The target was a helix-turn-helix domain-containing protein from Faecalibaculum rodentium, or possibly one domain of it. Its binding site combined a largely hydrophobic strand with neighbouring loops and part of a helix.

Target sequence: MTPSDALKTTMERAGLSATDMARALGVSRPAVVQAMGKTHPYADSLARYLEATGYIVWAVPESLHLDAITDDAIRIDAAAGPIK

Starting minibinder, 81 residues: QSKIKLRLIAIPKKDPDKAVENFIAENGEALFKEYSEIFKELFGEDSEEYKEFKEIEETGLRKNPKKFQKLQKKIFKVFLQ

Predicted complex (target, then binder):
């Protein structure tokens, strides 16, 4: 699942609108809509958005198994390596 | 050829203990080995982050879910892409 699709999914599960998210995060509604659609948030930003929807985020080594963590867990297609 | 590749997983906050149990059961000792190498590579062997993870390894992930999440947030800050 893409980062944007994950955010949409968790917002839907929590019953949160873009307006609700903007209020909770202290950002503009257009910023929330942009995070939901056209751009991939950075990992720090993505985690902040997902925490507002009631999800914690783990960064997991690619070699580890994620198949049985929980039914409601969302695997996010992350492309980023360390910045240093 | 040491390259760190990480995946993200979003887990519901309301039942983190089950996620921890399943993560341990699925991966075993590989969990601690892989995360030790990540914290060493990202922060260094002398770092607070590496020392805190070694404490988690000693006392168990089940007893340290908040400390583990704190360390995850440290990874997010150096993994900005």
């Amino acid at each position: 699942m893409t980062p944007s699709d994950a955010l949409k999914t968790t917002m839907e599960r929590a019953g949160l609108s873009a307006t609700d998210m903007a209020r909770a995060l202290g950002v503009s509604r257009p910023a929330v809509v942009q995070a939901m659609g056209k751009t991939h948030p950075y990992a720090d930003s993505l985690a902040r958005y997902l925490e507002a929807t009631g999800y914690i985020v783990w960064a997991v080594p690619e070699s580890l198994h994620l198949d049985a963590i929980t039914d409601d867990a969302i695997r996010i297609d992350a492309a980023a390596g360390p910045i240093k | 050829q040491s390259k760190i590749k990480l995946r993200l997983i979003a887990i519901p906050k309301k039942d983190p203990d089950k996620a921890v149990e399943n993560f341990i059961a699925e991966n075993g000792e590989a969990l601690f080995k892989e995360y030790s190498e990540i914290f060493k590579e990202l922060f260094g062997e002398d770092s607070e982050e590496y020392k805190e993870f070694k404490e988690i390894e000693e006392t168990g992930l089940r007893k340290n879910p908040k400390k583990f999440q704190k360390l995850q947030k440290k990874i997010f800050k150096v993994f900005l892409q």

All structures and binding effects here were computed and would need experiments to confirm them. The binder's strand, L6 to P12, made backbone hydrogen bonds with target I56, W58, V60, I74 and I76, while its first, second and fourth helices also met the site. Each mutant was compared with the baseline, the best design up to that point.

The mutant carrying P12N and Q69L was predicted to underperform the baseline in binding. On the binder's strand, N12 kept proline's contacts with target Y55 and D72 and added a hydrogen bond to D72. In the fourth helix, Q69 had hydrogen-bonded to target W58 and the backbone of V57, whereas leucine only rested against W58. Losing those bonds may have outweighed the gain, but the replacements were not tested separately. Both were discarded.

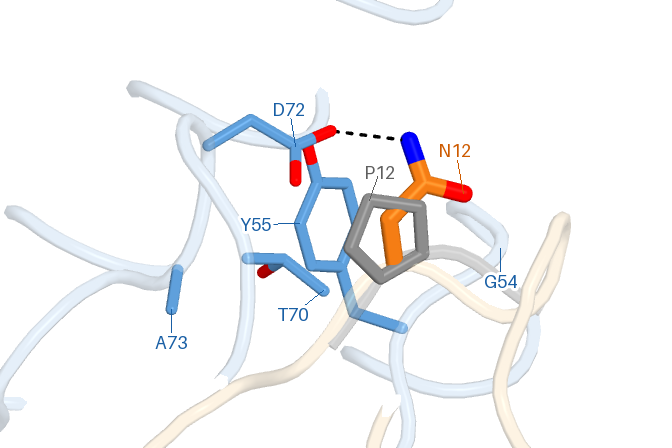
Binder P12N beside target Y55 and D72, with the old side chain gray, the new one orange and target residues blue. These views use one predicted model apiece and draw its polar contacts as dashes; the text counts only contacts that most of the models share.

L8I with F76L produced predicted binding about equivalent to the baseline's. At strand position 8, isoleucine kept the backbone bond to target I76 and contact with A59 and I76, but lost V57 and A78. In the fourth helix, F76 had spanned target D44, A47 and V57 through A59, while leucine reached only V57 and A59. Hydrophobic side chains with less reach apparently sufficed, and the baseline stayed as it was.

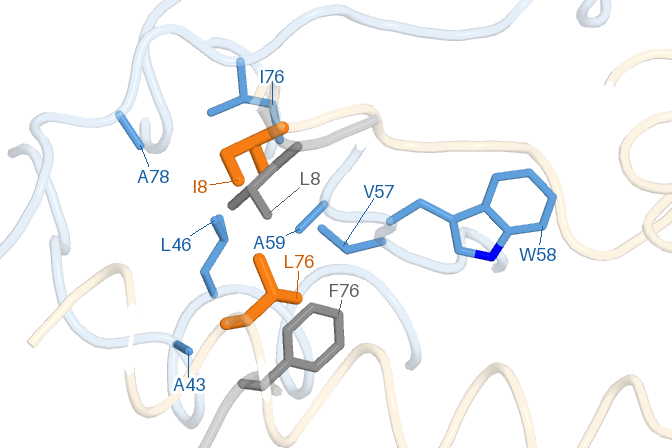
Binder L8I and F76L among target V57, W58, A59 and I76.

The K5R and L80P mutant probably bound more strongly than the baseline, according to the prediction. Both positions lay in terminal loops of the binder. R5 met target E62 as lysine had, including a bond between backbones. L80 had packed against target I83, whereas proline only grazed A79 and I83. Binder L42 gained contact with I83, and binder F79 lost target A80 and G81. These shifts did not clearly explain the gain, and neither replacement could be credited alone. The pair became part of the baseline.

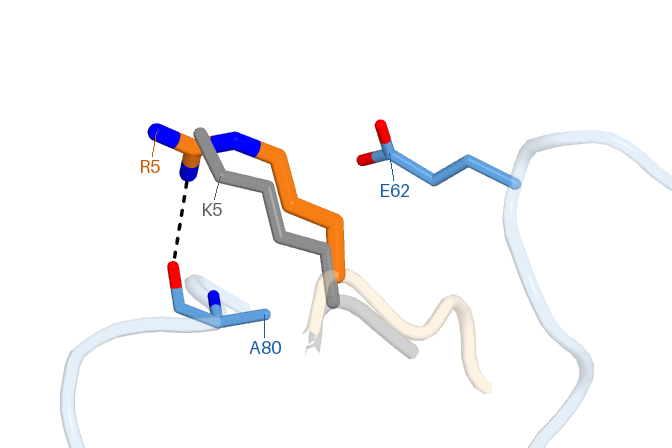
Binder K5R with target E62 and A80.

With F68L in place, the prediction left the baseline as the better binder. F68, in the fourth helix, had lain against target W58, which leucine scarcely reached. Binder V20 also lost contact with W58, although binder I24 gained it. Tryptophan offers a broad, flat surface, and an aromatic ring probably covered it better than a smaller aliphatic group. F68 was retained.

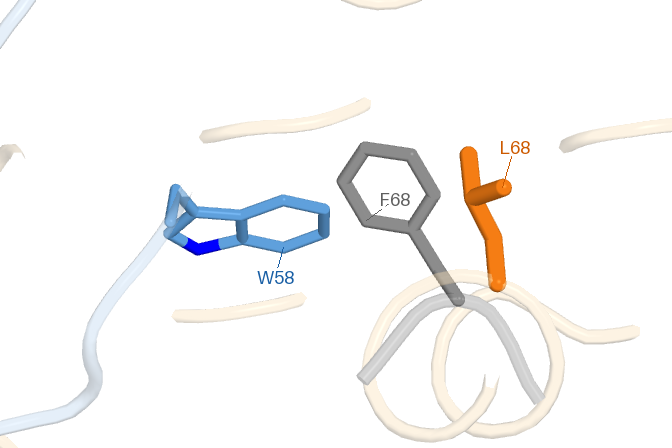
Binder F68L next to target W58.

Carrying F79V, the binder was essentially unchanged in predicted binding. In this baseline, F79 sat in the C-terminal loop without a persistent target partner, and valine found none either. Removing the ring therefore seemed to cost little, even though binder L42 lost contact with target I83. The replacement was not adopted.

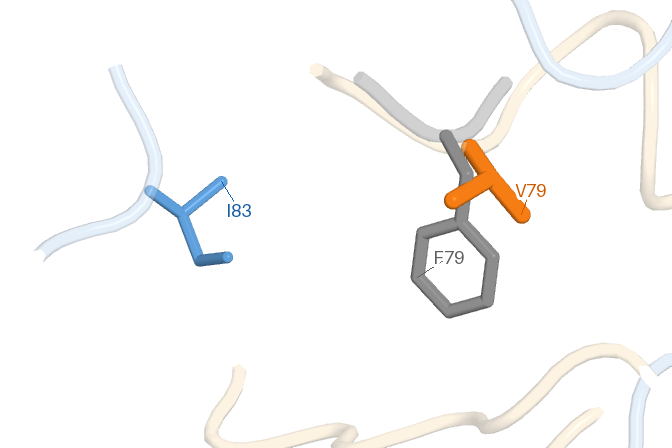
Binder F79V with target I83.

When R5N was tried, modelled binding held steady. Asparagine preserved this loop position's packing and backbone hydrogen bond with target E62, while nearby binder R7 gained a salt bridge to target D77. A bond between backbones needs no particular side chain, which may explain why arginine's length and charge were dispensable. The baseline kept R5.

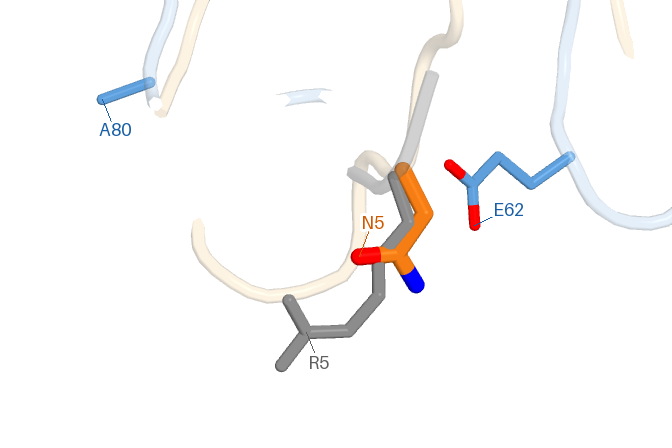
Binder R5N with target E62 and A80.

The predicted binding of the F23L and I38V mutant paralleled the baseline's. In the first helix, F23 had touched target W58, V60, L64, L66 and I69, of which leucine kept W58 and I69. In the second helix, shortening I38 to valine left only a glancing contact with target P61. Binder A19 newly reached W58, so continued coverage of the tryptophan may have made the trimming tolerable. Neither replacement was carried forward.

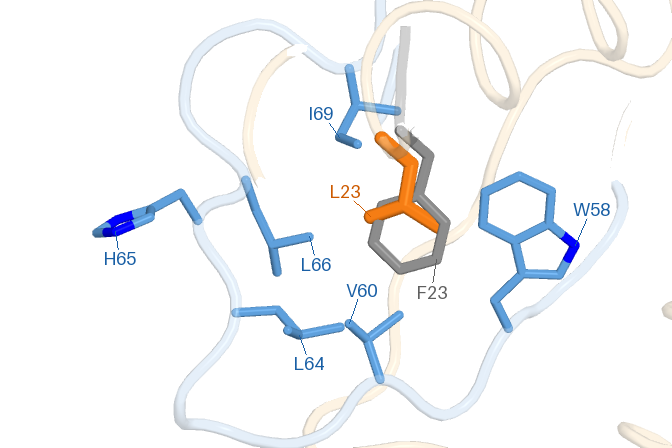
Binder F23L amid target W58, V60, L64, L66 and I69.

F68R produced much looser predicted binding than the baseline. Where phenylalanine had covered part of target W58, arginine made no lasting contact with the target. Binder N22 and E26, in the first helix, also lost their packing against target A68. A charged side chain is costly to bury among hydrophobic groups. Taken with F68L, this suggested that position 68 needed both nonpolar character and the size or shape of a ring. The mutant was discarded.

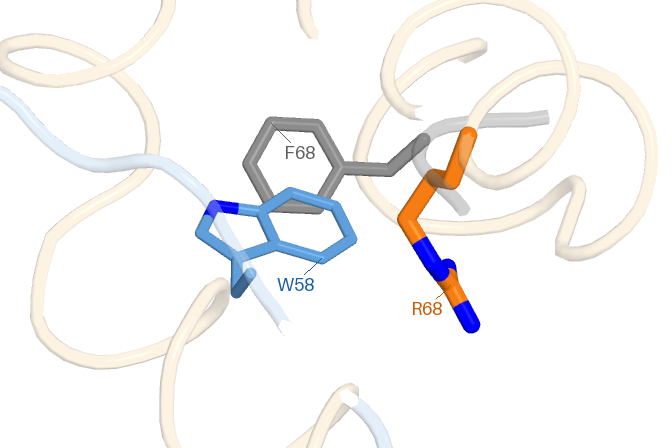
Binder F68R next to target W58.

The F79Y mutant was expected to bind about as strongly as the baseline. Tyrosine added a hydroxyl capable of hydrogen bonding, but neither ring settled against the target. As with valine, this loop position seemed to tolerate change because it contributed little directly. F79 stayed.

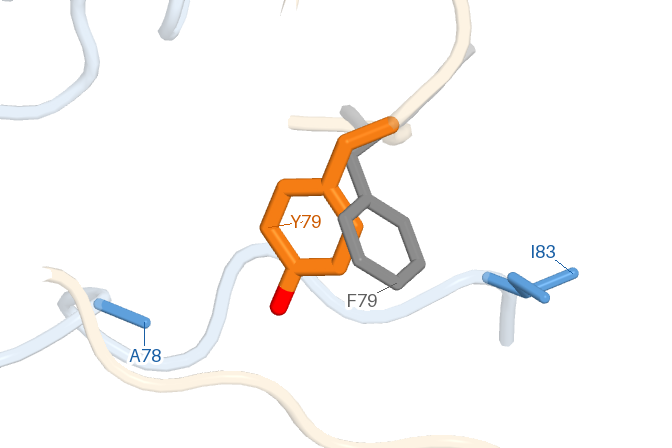
Binder F79Y with target A78 and I83.

Introducing R7I gave a mutant predicted to match the baseline. On the binder's strand, arginine had hydrogen-bonded to the backbone of target L64 but also lay near the similarly charged target R75. Isoleucine gave up that bond, removed the like-charge pairing and packed against R75, while the backbone bond to target V60 persisted. The losses and gains may have cancelled, and R7 remained.

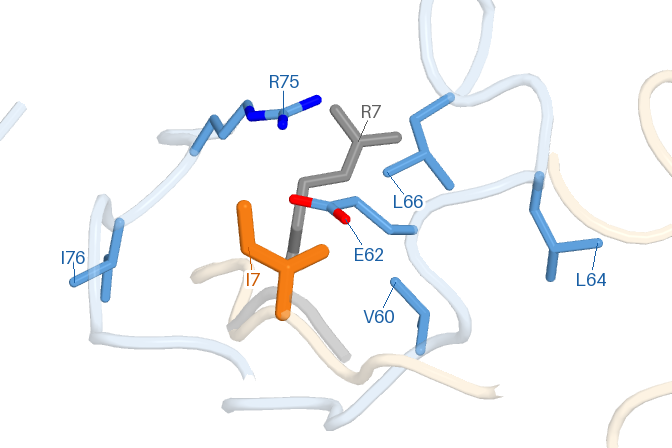
Binder R7I among target V60, E62, L64 and R75.

Carrying P16A, the binder was improved in predicted binding over the baseline. Position 16 sat early in the first helix, where proline and alanine alike only brushed target I56. Binder D15 gained contact with target T70 and binder K13 lost its packing on target E51, so the contacts offered no clear explanation. Alanine favors helices and restores the backbone NH that proline lacks, so the benefit may have come through the binder's own conformation. P16A joined the baseline.

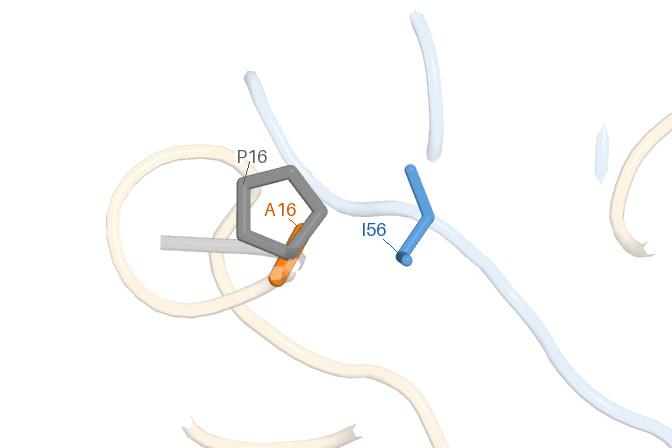
Binder P16A next to target I56.

When Q1M was tried, modelled binding dropped. Glutamine at the binder's N-terminus had made only marginal contact with target P82, and methionine had no consistent partner. The more hydrophobic side chain thus gained no packing, but so small a change in contacts did not account for the decline. Q1 was kept.

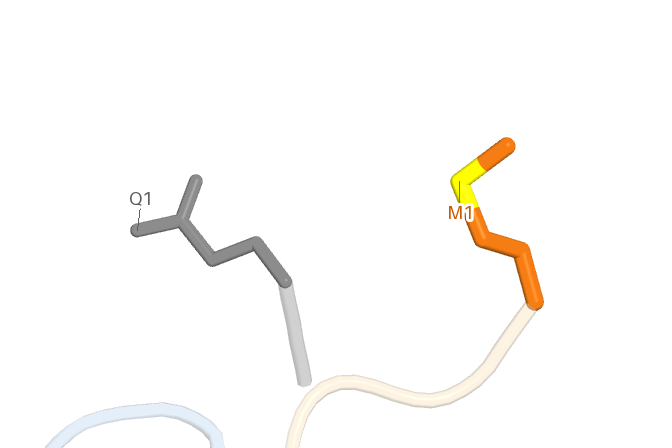
Binder Q1M, with the old binder laid onto the new pose and no target residue near enough to be drawn.

The Q69V mutant underperformed the baseline by a wide margin in predicted binding. Glutamine's amide had reached from the fourth helix to hydrogen-bond with target W58 and the backbone of V57. Valine, short and nonpolar, merely skimmed target I56 and W58, and binder I9 also lost its packing against W58 and I69. This single replacement supported what the mutant containing Q69L had suggested: even beside a hydrophobic patch, the position probably needed a polar group with sufficient reach. Q69 was retained.

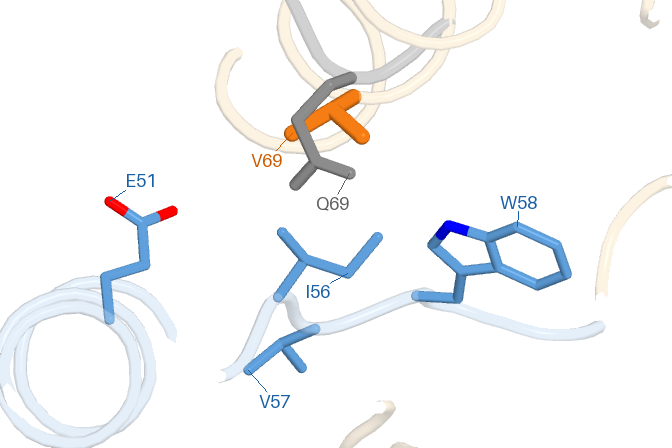
Binder Q69V with target E51, I56, V57 and W58.

I11V with F23L produced looser predicted binding than the baseline. On the strand, V11 kept the backbone bond to target I56 and contact with W58, but no longer reached I69. Binder L23 again held target W58 and I69 while giving up V60 and L64. Because F23L had been tolerated earlier, suspicion fell on I11V or on shrinking both side chains over the same patch. The backgrounds differed, however, and I11V was never tested alone. Both replacements were dropped.

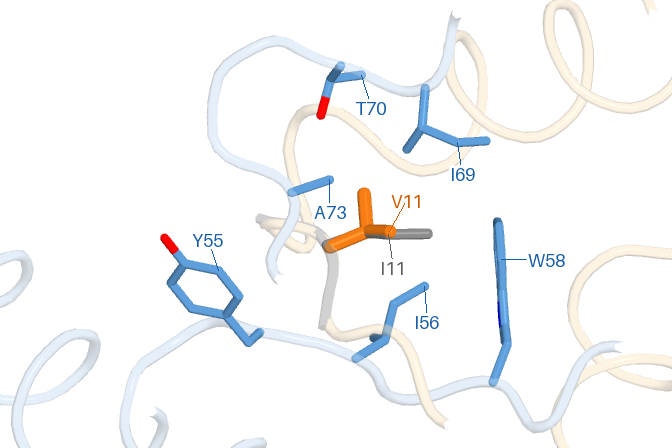
Binder I11V among target I56, W58 and I69.

The R5K and P80L mutant was predicted to bind far less strongly than the baseline. It reversed the pair adopted earlier. Position 5 kept its contacts with target E62, but position 80 moved from target P82 and I83, where proline now rested, to A43. On the binder's strand, L8 lost packing against target V57 and I76, and I9 against W58. The terminal loops may therefore have influenced how the strand was seated. R5 and P80 stayed.

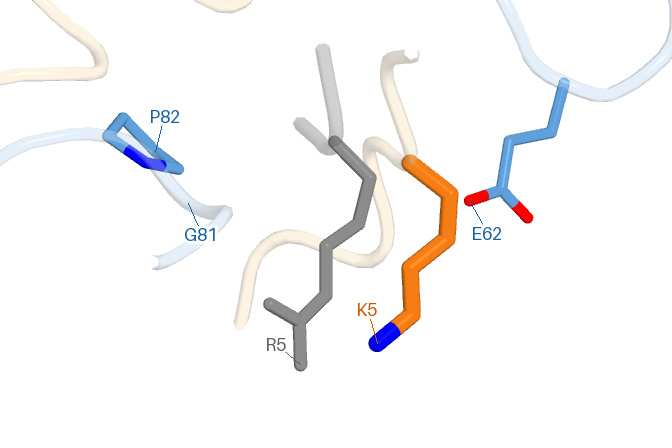
Binder R5K with target E62, G81 and P82.

With P80A in place, the baseline was matched in predicted binding. Alanine lay against target Y42 instead of P82 and I83, and binder R7 lost contacts with target E62, L64 and L66 without evident cost. Proline itself thus seemed unnecessary, as arginine had at position 5. The paired results might have reflected a penalty for leucine at 80, though a role for lysine at 5 could not be excluded. The baseline kept P80.

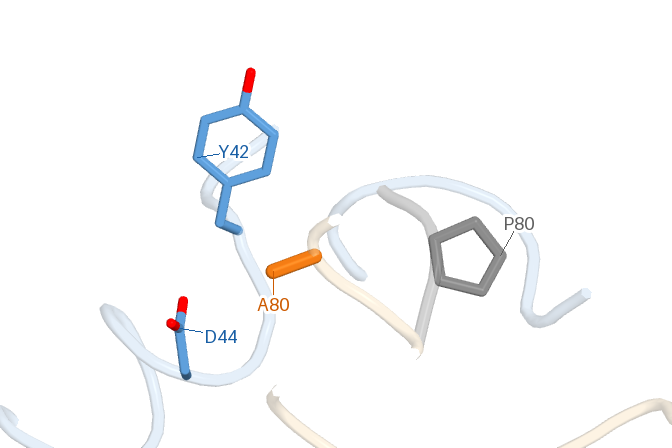
Binder P80A with target Y42 and D44, the old binder laid onto the new pose.

Carrying E34H and Y35E, the binder was severely impaired in predicted binding relative to the baseline. Both original second-helix residues had packed against target P61 and L64, with E34 hydrogen-bonding to target S63 and Y35 to the backbone of target A59. Histidine retained only the P61 contact, and glutamate at 35 hardly engaged the target. Exchanging an aromatic ring for a charge beside this nonpolar surface was a plausible cause, but the lost S63 bond could also have mattered. Neither replacement was kept.

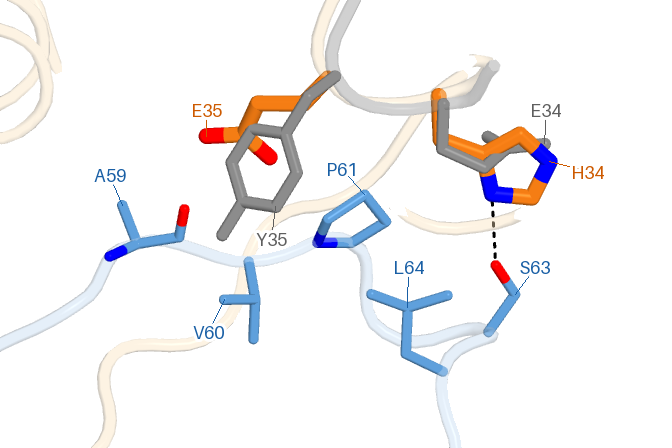
Binder E34H and Y35E beside target A59, P61, S63 and L64.

The best design overall carried K5R, P16A and L80P. It was predicted to bind far better than the starting design, and its interface was modelled with confidence.

Final sequence: QSKIRLRLIAIPKKDADKAVENFIAENGEALFKEYSEIFKELFGEDSEEYKEFKEIEETGLRKNPKKFQKLQKKIFKVFPQ

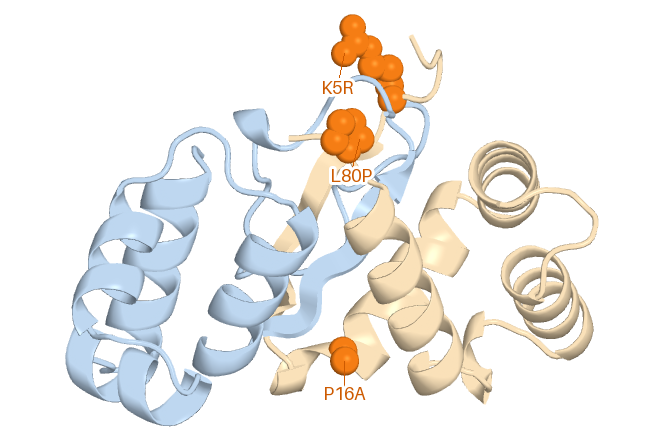
The whole final complex, with the target pale blue, the binder pale orange and the side chains changed by K5R, P16A and L80P as orange spheres.

Taken together, the predictions favored a binder that paired its strand with the target's backbone and surrounded target W58 with nonpolar side chains, including binder I9, I11, V20, F23 and F68. The clearest preferences were for an aromatic ring at binder position 68 and a hydrogen-bonding glutamine at 69. Paired replacements also supported keeping binder E34 and Y35 for packing and hydrogen bonding around target P61, and isoleucine at 11 to reach target I69. At the binder's margins, alanine was favored over proline at 16, and proline or alanine served at 80. Positions 7 and 79 accepted varied side chains, position 5 accepted asparagine, and 8, 23, 38 and 76 tolerated conservative hydrophobic changes. The predictions argued against leucine or arginine at 68, nonpolar residues at 69, shrinking 11 and 23 together, H34 with E35, K5 with L80, and methionine at position 1.